# A minibinder on an archaeal nicotinamide-nucleotide amidohydrolase family protein

The binder covers a largely nonpolar stretch of helical surface, bordered by loops, strand residues and scattered charges. That surface belongs to the target, an archaeal protein of the nicotinamide-nucleotide amidohydrolase family, and the 68-residue binder meets it with two helices. Every structure and outcome here comes from computation, not from measurement.

Target sequence: MACAESCTGGFISSAITDVSGASSCFMGSVIAYSNDVKKDILGVANETIDAHGAVSMECAREMVEGVERLFGSDLSLSVTGIAGPEGGTDAKPVGTVFIGVKERGSPPHVEGFLLGGLSRKGFKKEVSDRALGMLFGHALSLSSVE

Starting binder: NNLSDDEIRRLARYLVQYAFLYKLAKKFDKKYDELAEKIYEKFKKYVKKVIKGVSDEEIDKFFESLIN

Here is the predicted structure of the unmutated complex.
């Protein structure tokens, strides 16, 4: 497993490593907090950020593809969002987040959420919960062989 | 039933990963308990695919050894 975190600042990776035995399958994470790290480390296209922004379905997809490629992970997770109190727009208010999950050899699954009315730390916790919930659910759909 | 070395290693990674995801779901929040049990059912399905004729009791003991 590997993670591409942004707005969560390492909360997802911390929750994973709180469980004994994490080193058996958790390879690591990139905290891609800047657009340059998304581009240069995770390989998010300049065009994606220019056209859709860093907080977008398209960027979350490219982040999860990038972290899988970087780590060679079997399962990968990405998050990008607006924790606030600044950085929101009318189109993408504070609390906007996109979460990607991907199995190696399969297309990524990306979902968007609006998690308004939370403190900055509350937002990071709620995003981390939603991301882990998506990962658990995606593990059930990994049955490529019956 | 001759899996390649690569297929055996991939299967072993997936089994360990399912066991860890079960632990993580159980520890993280009780609301994931049902998902955790479904993850365990996936684990059993993969074990039965690799080891023909294995009993549920044998799988349960194997799983407990991975999570403890």
């Amino acid at each position: 497993m590997a993670c591409a975190e942004s707005c969560t600042g390492g909360f997802i990776s911390s929750a994973i490593t709180d469980v004994s035995g994490a080193s058996s399958c958790f390879m690591g994470s990139v905290i891609a907090y800047s657009n340059d790290v998304k581009k240069d480390i995770l390989g998010v296209a300049n065009e994606t950020i220019d056209a859709h922004g860093a907080v977008s379905m398209e960027c979350a997809r490219e982040m999860v593809e990038g972290v899988e490629r970087l780590f060679g992970s079997d399962l990968s997770l990405s998050v990008t969002g607006i924790a606030g109190p600044e950085g929101g727009t009318d189109a993408k208010p504070v609390g906007t987040v996109f979460i990607g999950v991907k199995e190696r050899g399969s297309p990524p699954h990306v979902e968007g959420f609006l998690l308004g009315g939370l403190s900055r730390k509350g937002f990071k916790k709620e995003v981390s919960d939603r991301a882990l919930g998506m990962l658990f659910g995606h593990a059930l759909s990994l049955s490529s062989v019956e | 039933n001759n899996l390649s070395d690569d297929e055996i290693r991939r299967l072993a990674r997936y089994l360990v990963q399912y066991a860890f995801l079960y632990k993580l779901a159980k520890k993280f929040d009780k609301k994931y308990d049902e998902l955790a049990e479904k993850i365990y059912e996936k684990f059993k399905k993969y074990v039965k695919k690799v080891i023909k004729g294995v009993s549920d009791e044998e799988i349960d003991k194997f799983f407990e050894s991975l999570i403890n």

Each trial makes one edit to the binder and is compared with the running best, which begins as the starting design.

## The Leu140 rim and the nonpolar centre of the target

What does K42Y do in the binder's second helix?

It comes out behind in the prediction. Lys42 rests against the target's Leu140 and hydrogen-bonds to its backbone. Tyrosine keeps the nonpolar contact and reaches the target's Leu142, but loses the hydrogen bond, which seems to be worth more than the added surface.

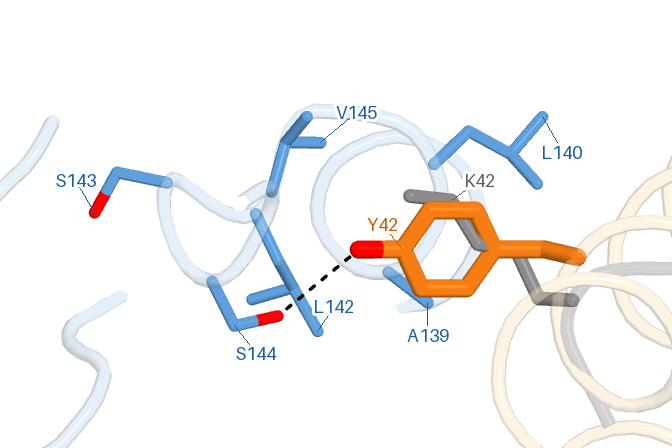
K42Y near the target's Leu140 and Leu142, with the old side chain in gray, the new one in orange and target residues in blue. In every panel, a dashed line is a polar contact in that particular model; only those that persist from model to model count as bonds in the text.

How does L24Q fare in the first helix?

The prediction puts it far behind. Leu24 nestles among the target's Ile16, Val19 and Phe136, and with glutamine the binder has no reliably modelled placement. An amide probably suits this greasy patch poorly, since those side chains offer it no hydrogen-bond partner.

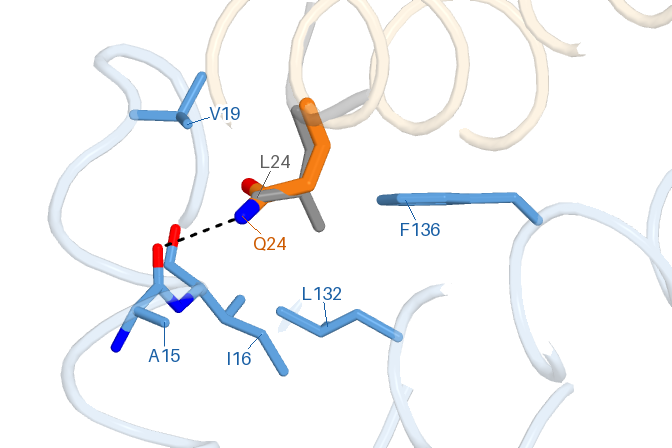
L24Q with the target's Ile16, Val19 and Phe136.

And what about L24Y?

This too comes out far behind, again with no trustworthy model of the complex. Tyrosine offers plenty of nonpolar surface, but is larger than leucine and has a polar tip. Together, the two edits suggest that the site needs a compact, wholly nonpolar side chain.

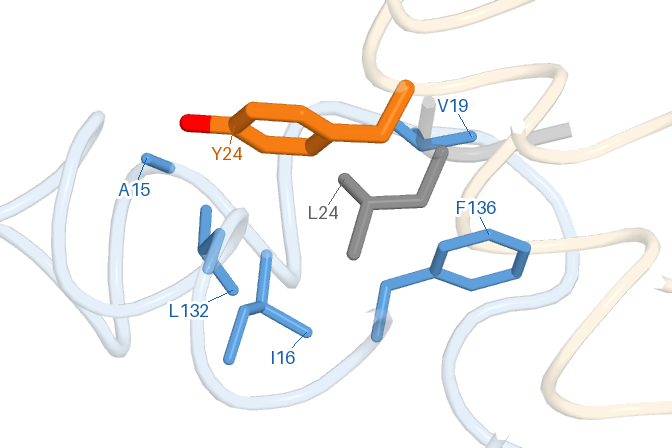
L24Y with the target's Ile16, Val19 and Phe136.

## Around the target's Asp129 and Ser20, and off the interface

What happens when F28Y adds a hydroxyl?

The design comes out ahead in the prediction and becomes the running best, so Tyr28 is carried forward. Both rings lie against the target's Ala15, Asp129 and Leu132, while the binder's Tyr32 stops leaning on Asp129. These contacts do not explain the gain, although a hydroxyl may be comfortable where nonpolar surface meets a charged residue.

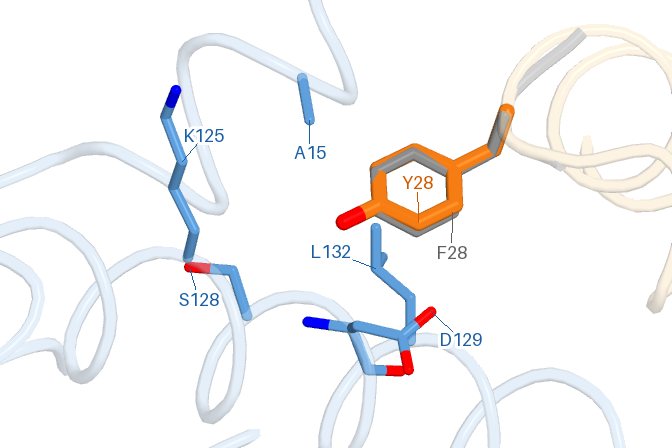
F28Y with the target's Ala15, Asp129 and Leu132.

Does I8L make a difference?

It comes out about level in the prediction and is not kept. Neither isoleucine nor leucine at this first-helix position makes lasting contact with the target. The binder's Tyr32 settles back against the target's Asp129, to no evident benefit.

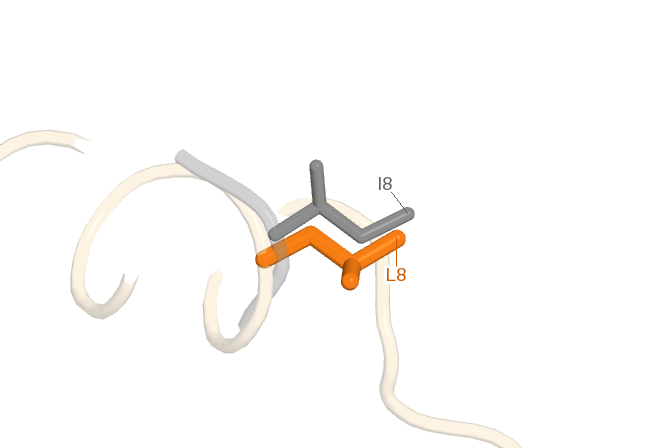
I8L, with no target residue near enough to be drawn.

What follows from reversing a charge with K23E?

The edit falls behind in the prediction. Lys23 lies along the target's Val19 and hydrogen-bonds to both the side chain and the backbone of the target's Ser20, whereas glutamate only grazes Val19. Being shorter and unable to donate hydrogen bonds, it apparently cannot hold this loop as lysine does.

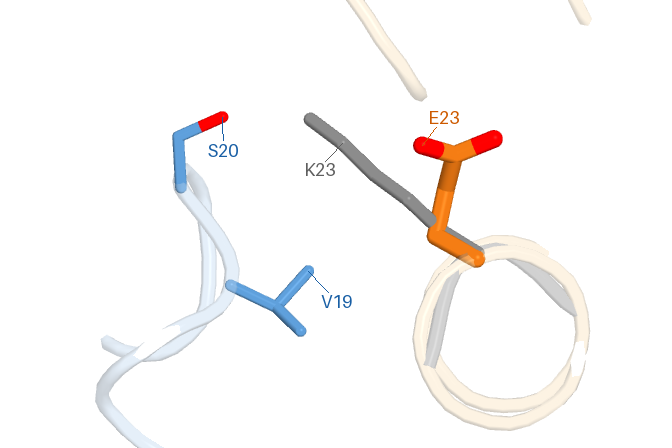
K23E with the target's Val19 and Ser20.

How does the second helix take Y32D?

The design comes out far behind. Tyr32 covers the target's Gly133 and Phe136 and hydrogen-bonds to the side chain and backbone of Asp129. Aspartate has no lasting hold on the target, and the binder's Tyr14, Gln17 and Tyr18 lose contacts too. Removing the ring and putting a negative charge near an acidic residue may both contribute.

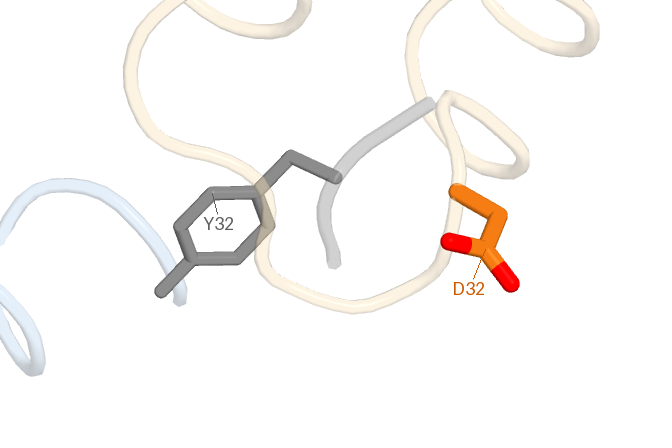
Y32D, with the old binder laid onto the new pose and no target residue near enough to be drawn.

## Along the target's Phe136 and Leu140

Where does L35M leave the design?

The prediction has it roughly even, and Leu35 stays. Leucine touches the target's Phe136, Gly137 and Leu140. Methionine keeps Phe136 and Gly137 but lets go of Leu140, and the binder's Tyr14 slips off the target's Ser144 and Val145. A flexible nonpolar chain seems an adequate substitute here.

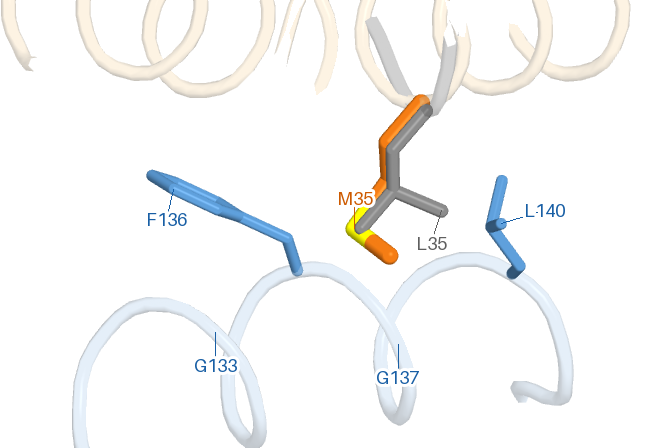
L35M with the target's Phe136, Gly137 and Leu140.

What does removing a charge with K42Q do?

It comes out neither ahead nor behind, and is not adopted. In the running best, Lys42 also forms a salt bridge with the target's Glu146. Glutamine gives that up but retains the contact with Leu140 and the hydrogen bond to its backbone. Since tyrosine loses this bond and falls behind, the bond appears to matter more than the charge.

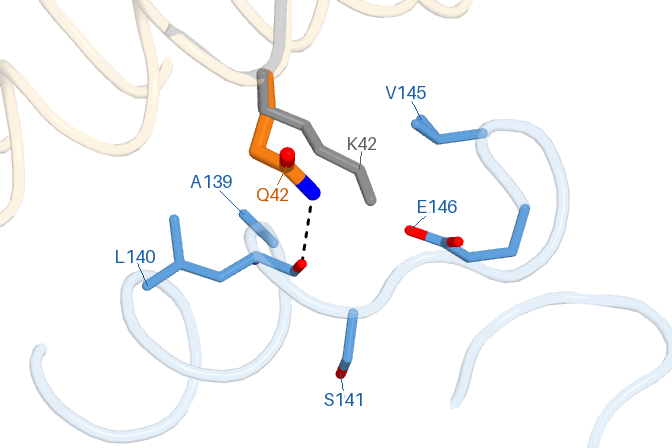
K42Q with the target's Leu140 and Glu146.

What is the effect of A25L?

It lands far behind in the prediction. Ala25, in the first helix, sits directly against the target's Phe136, and leucine leaves the binder without a dependable docked position. There is probably room for little more than alanine's methyl group.

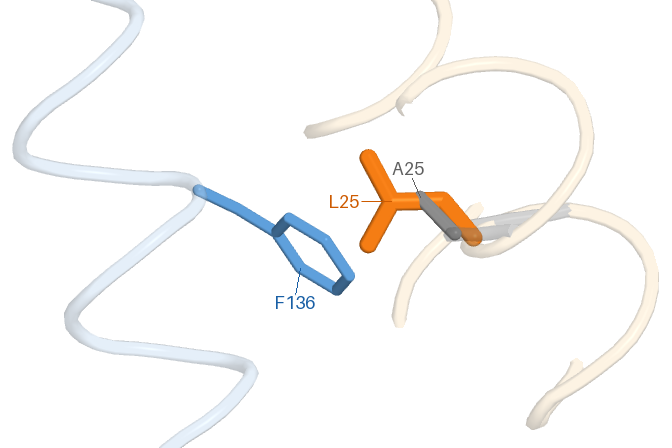
A25L with the target's Phe136.

## The binder's first helix

How does R13Y compare?

It comes out behind the running best. Arg13 forms a salt bridge with the target's Asp74, though it also lies near the like-charged Arg104. Tyrosine touches the target's Cys25 and Asp74 and hydrogen-bonds to the backbones of Met1 and Cys25. These new contacts apparently do not make up for the lost charge pair.

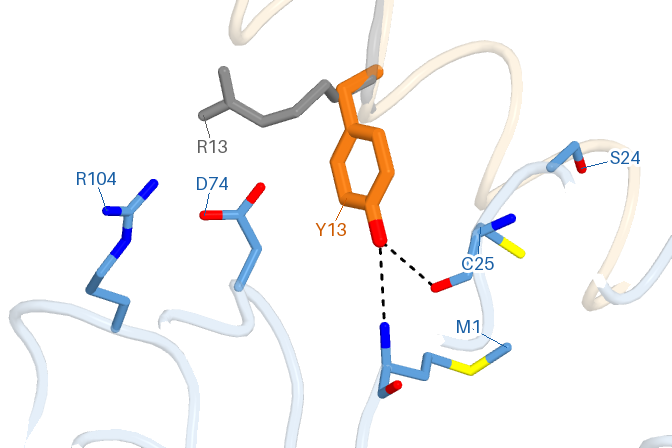
R13Y with the target's Met1, Cys25, Asp74 and Arg104.

What comes of V16Q?

The prediction places it behind. The binder's Val16 fits against the target's Ser24, which glutamine merely brushes. Elsewhere, the binder's Gln17 loses the target's Met1, while its Ile39 gains the target's Ala139. A short, branched side chain probably fills this spot better than a long polar one.

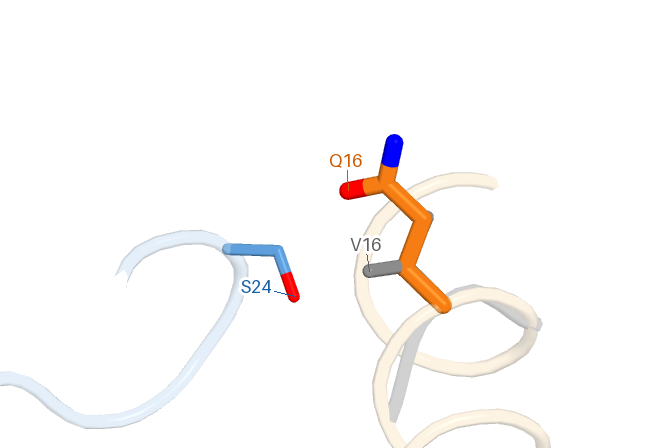
V16Q with the target's Ser24.

What about A25F?

This edit comes out far behind. Alanine's close contact with the target's Phe136 gives way to a complex that cannot be modelled with confidence. As with leucine, the likely cause is crowding that holds the helix away from the surface.

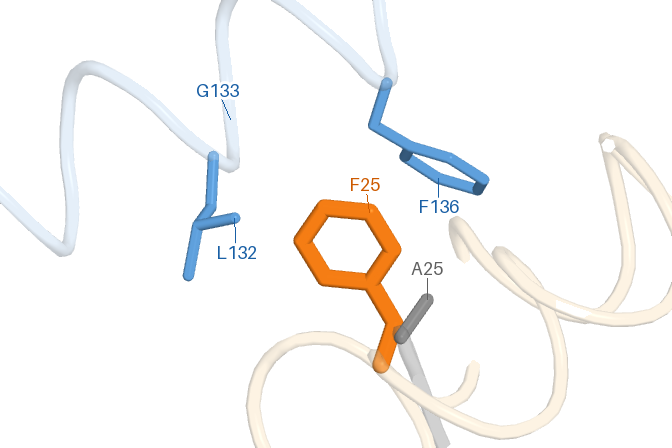
A25F with the target's Leu132, Gly133 and Phe136.

Does R10K change anything?

It comes out ahead in the prediction, and the design with Lys10 and Tyr28 is now the running best. Arg10 hardly reaches the target's Ser144, whereas lysine hydrogen-bonds to it. The binder's Tyr32 also regains its close contact with the target's Asp129. With the charge unchanged, the gain plausibly comes from a donor better placed for the serine.

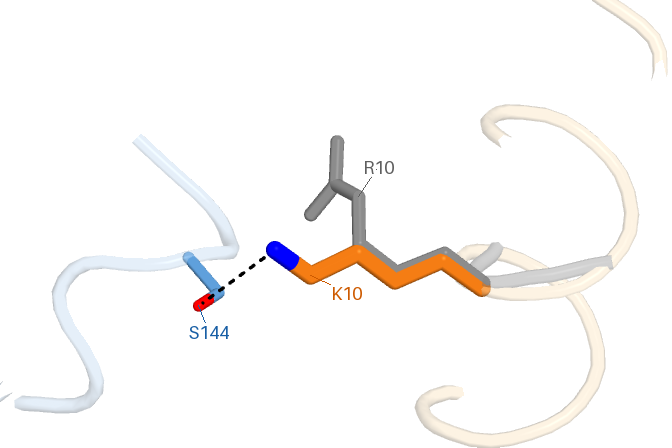
R10K with the target's Ser144.

## The target's aspartates and nonpolar patches

How does K31H turn out in the second helix?

The design drops far behind in the prediction. Lys31 makes a salt bridge with the target's Asp129, and histidine, shorter and usually neutral, makes only a hydrogen bond. The binder's Lys10 and Leu35 also lose the target's Ser144 and Gly137, respectively. The charge pair may help seat the whole binder.

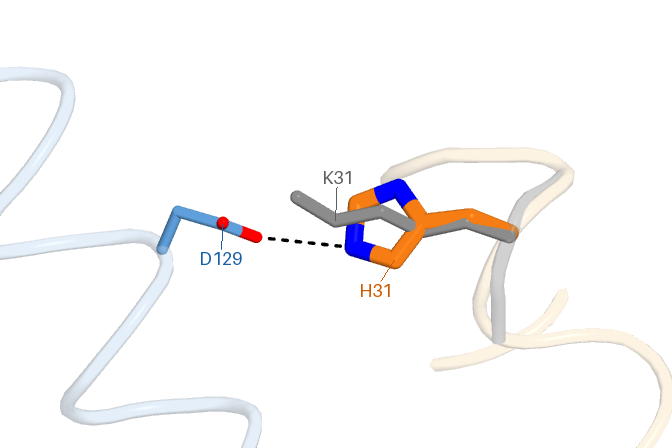
K31H with the target's Asp129.

What does F20Q do in the first helix?

It comes out far behind. The binder's Phe20 spans the target's Met1, Ile16, Val19, Gly21, Ala22 and Cys25. Glutamine hydrogen-bonds to the backbone of the target's Ser20 but loses Met1, Ile16 and Val19. That bond seems a poor exchange for covering those nonpolar side chains.

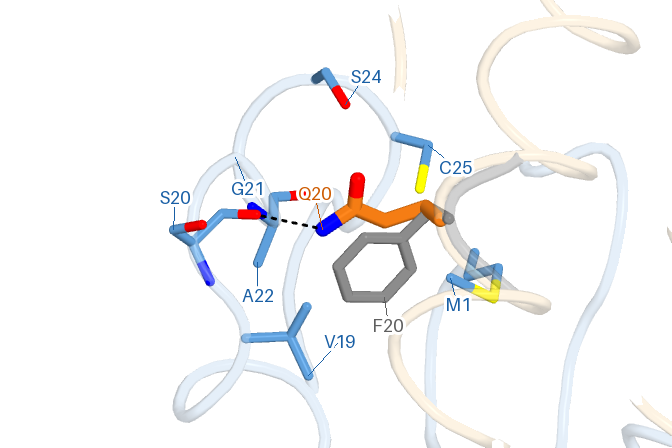
F20Q with the target's Met1, Val19, Ser20, Gly21, Ala22 and Cys25.

And how does F20W do?

The prediction leaves it far behind as well. Tryptophan keeps the target's Met1, Ile16 and Cys25 but loses Val19, Gly21 and Ala22. Other contacts rearrange, with the binder's Val16 leaving the target's Ser24 and its Leu21 moving from the target's Met1 to Leu75. The larger ring probably shifts the helix, suggesting that shape matters here as well as nonpolar character.

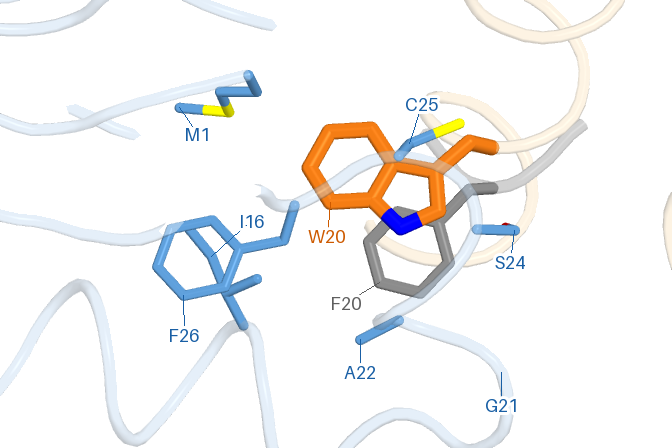
F20W with the target's Met1, Ile16, Gly21, Ala22 and Cys25.

What does R13Y do now that Lys10 is present?

This time it comes out far behind. Tyrosine touches the target's Asp74 without the salt bridge, and without the backbone hydrogen bonds it made earlier. The binder's Lys10 loses its bond to the target's Ser144, and its Tyr14 leaves Asp74. Both trials point to the value of a positive charge here, and the added losses may explain the steeper drop.

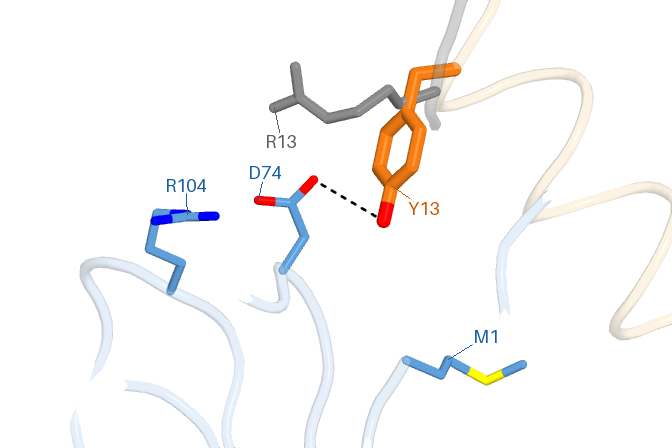
R13Y with the target's Met1, Asp74 and Arg104.

Where does L35Y land?

It comes out behind in the prediction. Tyrosine keeps the target's Phe136 and Gly137 but loses Leu140. Methionine does the same at no clear cost, so the likelier causes are the ring's bulk or the accompanying loss of the bond between the binder's Lys10 and the target's Ser144.

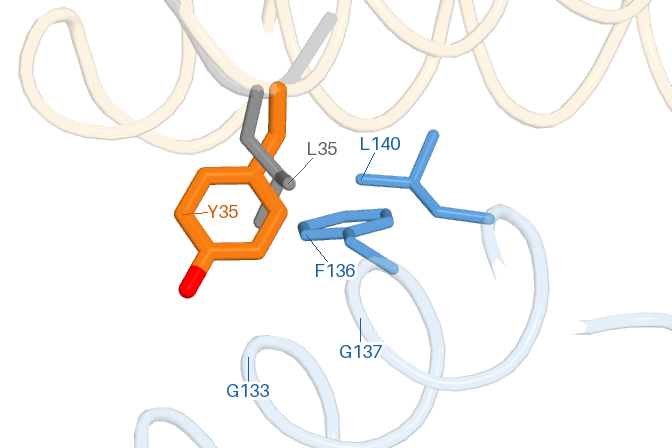
L35Y with the target's Phe136, Gly137 and Leu140.

## The whole interface

The best design overall carries F28Y and R10K. It comes out far ahead of the starting design in the prediction, and its interface is modelled with confidence. In this model Tyr28 also hydrogen-bonds to the backbone of the target's Asp129.

Final binder: NNLSDDEIRKLARYLVQYAFLYKLAKKYDKKYDELAEKIYEKFKKYVKKVIKGVSDEEIDKFFESLIN

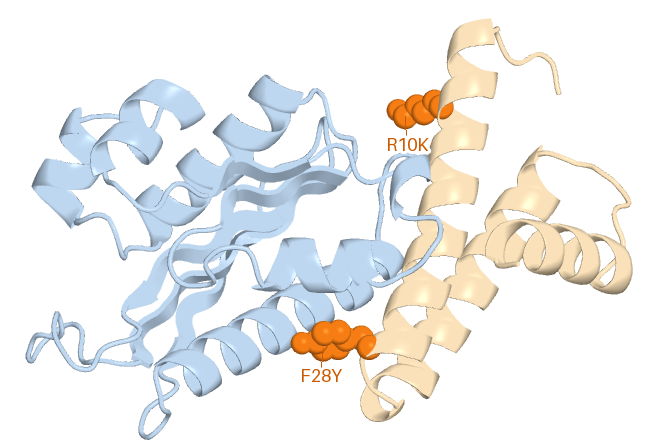
The whole final complex, with the target in pale blue, the binder in pale orange and the side chains changed by R10K and F28Y as orange spheres.

## What this target wants from a binder

The predictions favor a closely fitted nonpolar centre. The binder's Phe20 covers the target's patch around Met1, Ile16 and Val19, while its Leu24 and tiny Ala25 meet the target's Phe136. Every polar or larger replacement tried at these positions falls far behind. Nearby, binder position 16 prefers valine to glutamine, and position 35 accepts leucine or methionine more readily than tyrosine.

Around that centre, the predictions favor side chains matched to polar partners. The binder's Tyr28, Lys31 and Tyr32 gather at the target's Asp129, and its Arg13 pairs with the target's Asp74. Lysines at binder positions 10 and 23 hydrogen-bond to the target's Ser144 and Ser20, respectively, and either lysine or glutamine at position 42 can bond to the backbone of the target's Leu140.

The changes to avoid, by these predictions, are extra bulk or polarity in the centre, acidic residues at binder positions 23 and 32, and loss of the positive charges facing the target's Asp74 and Asp129.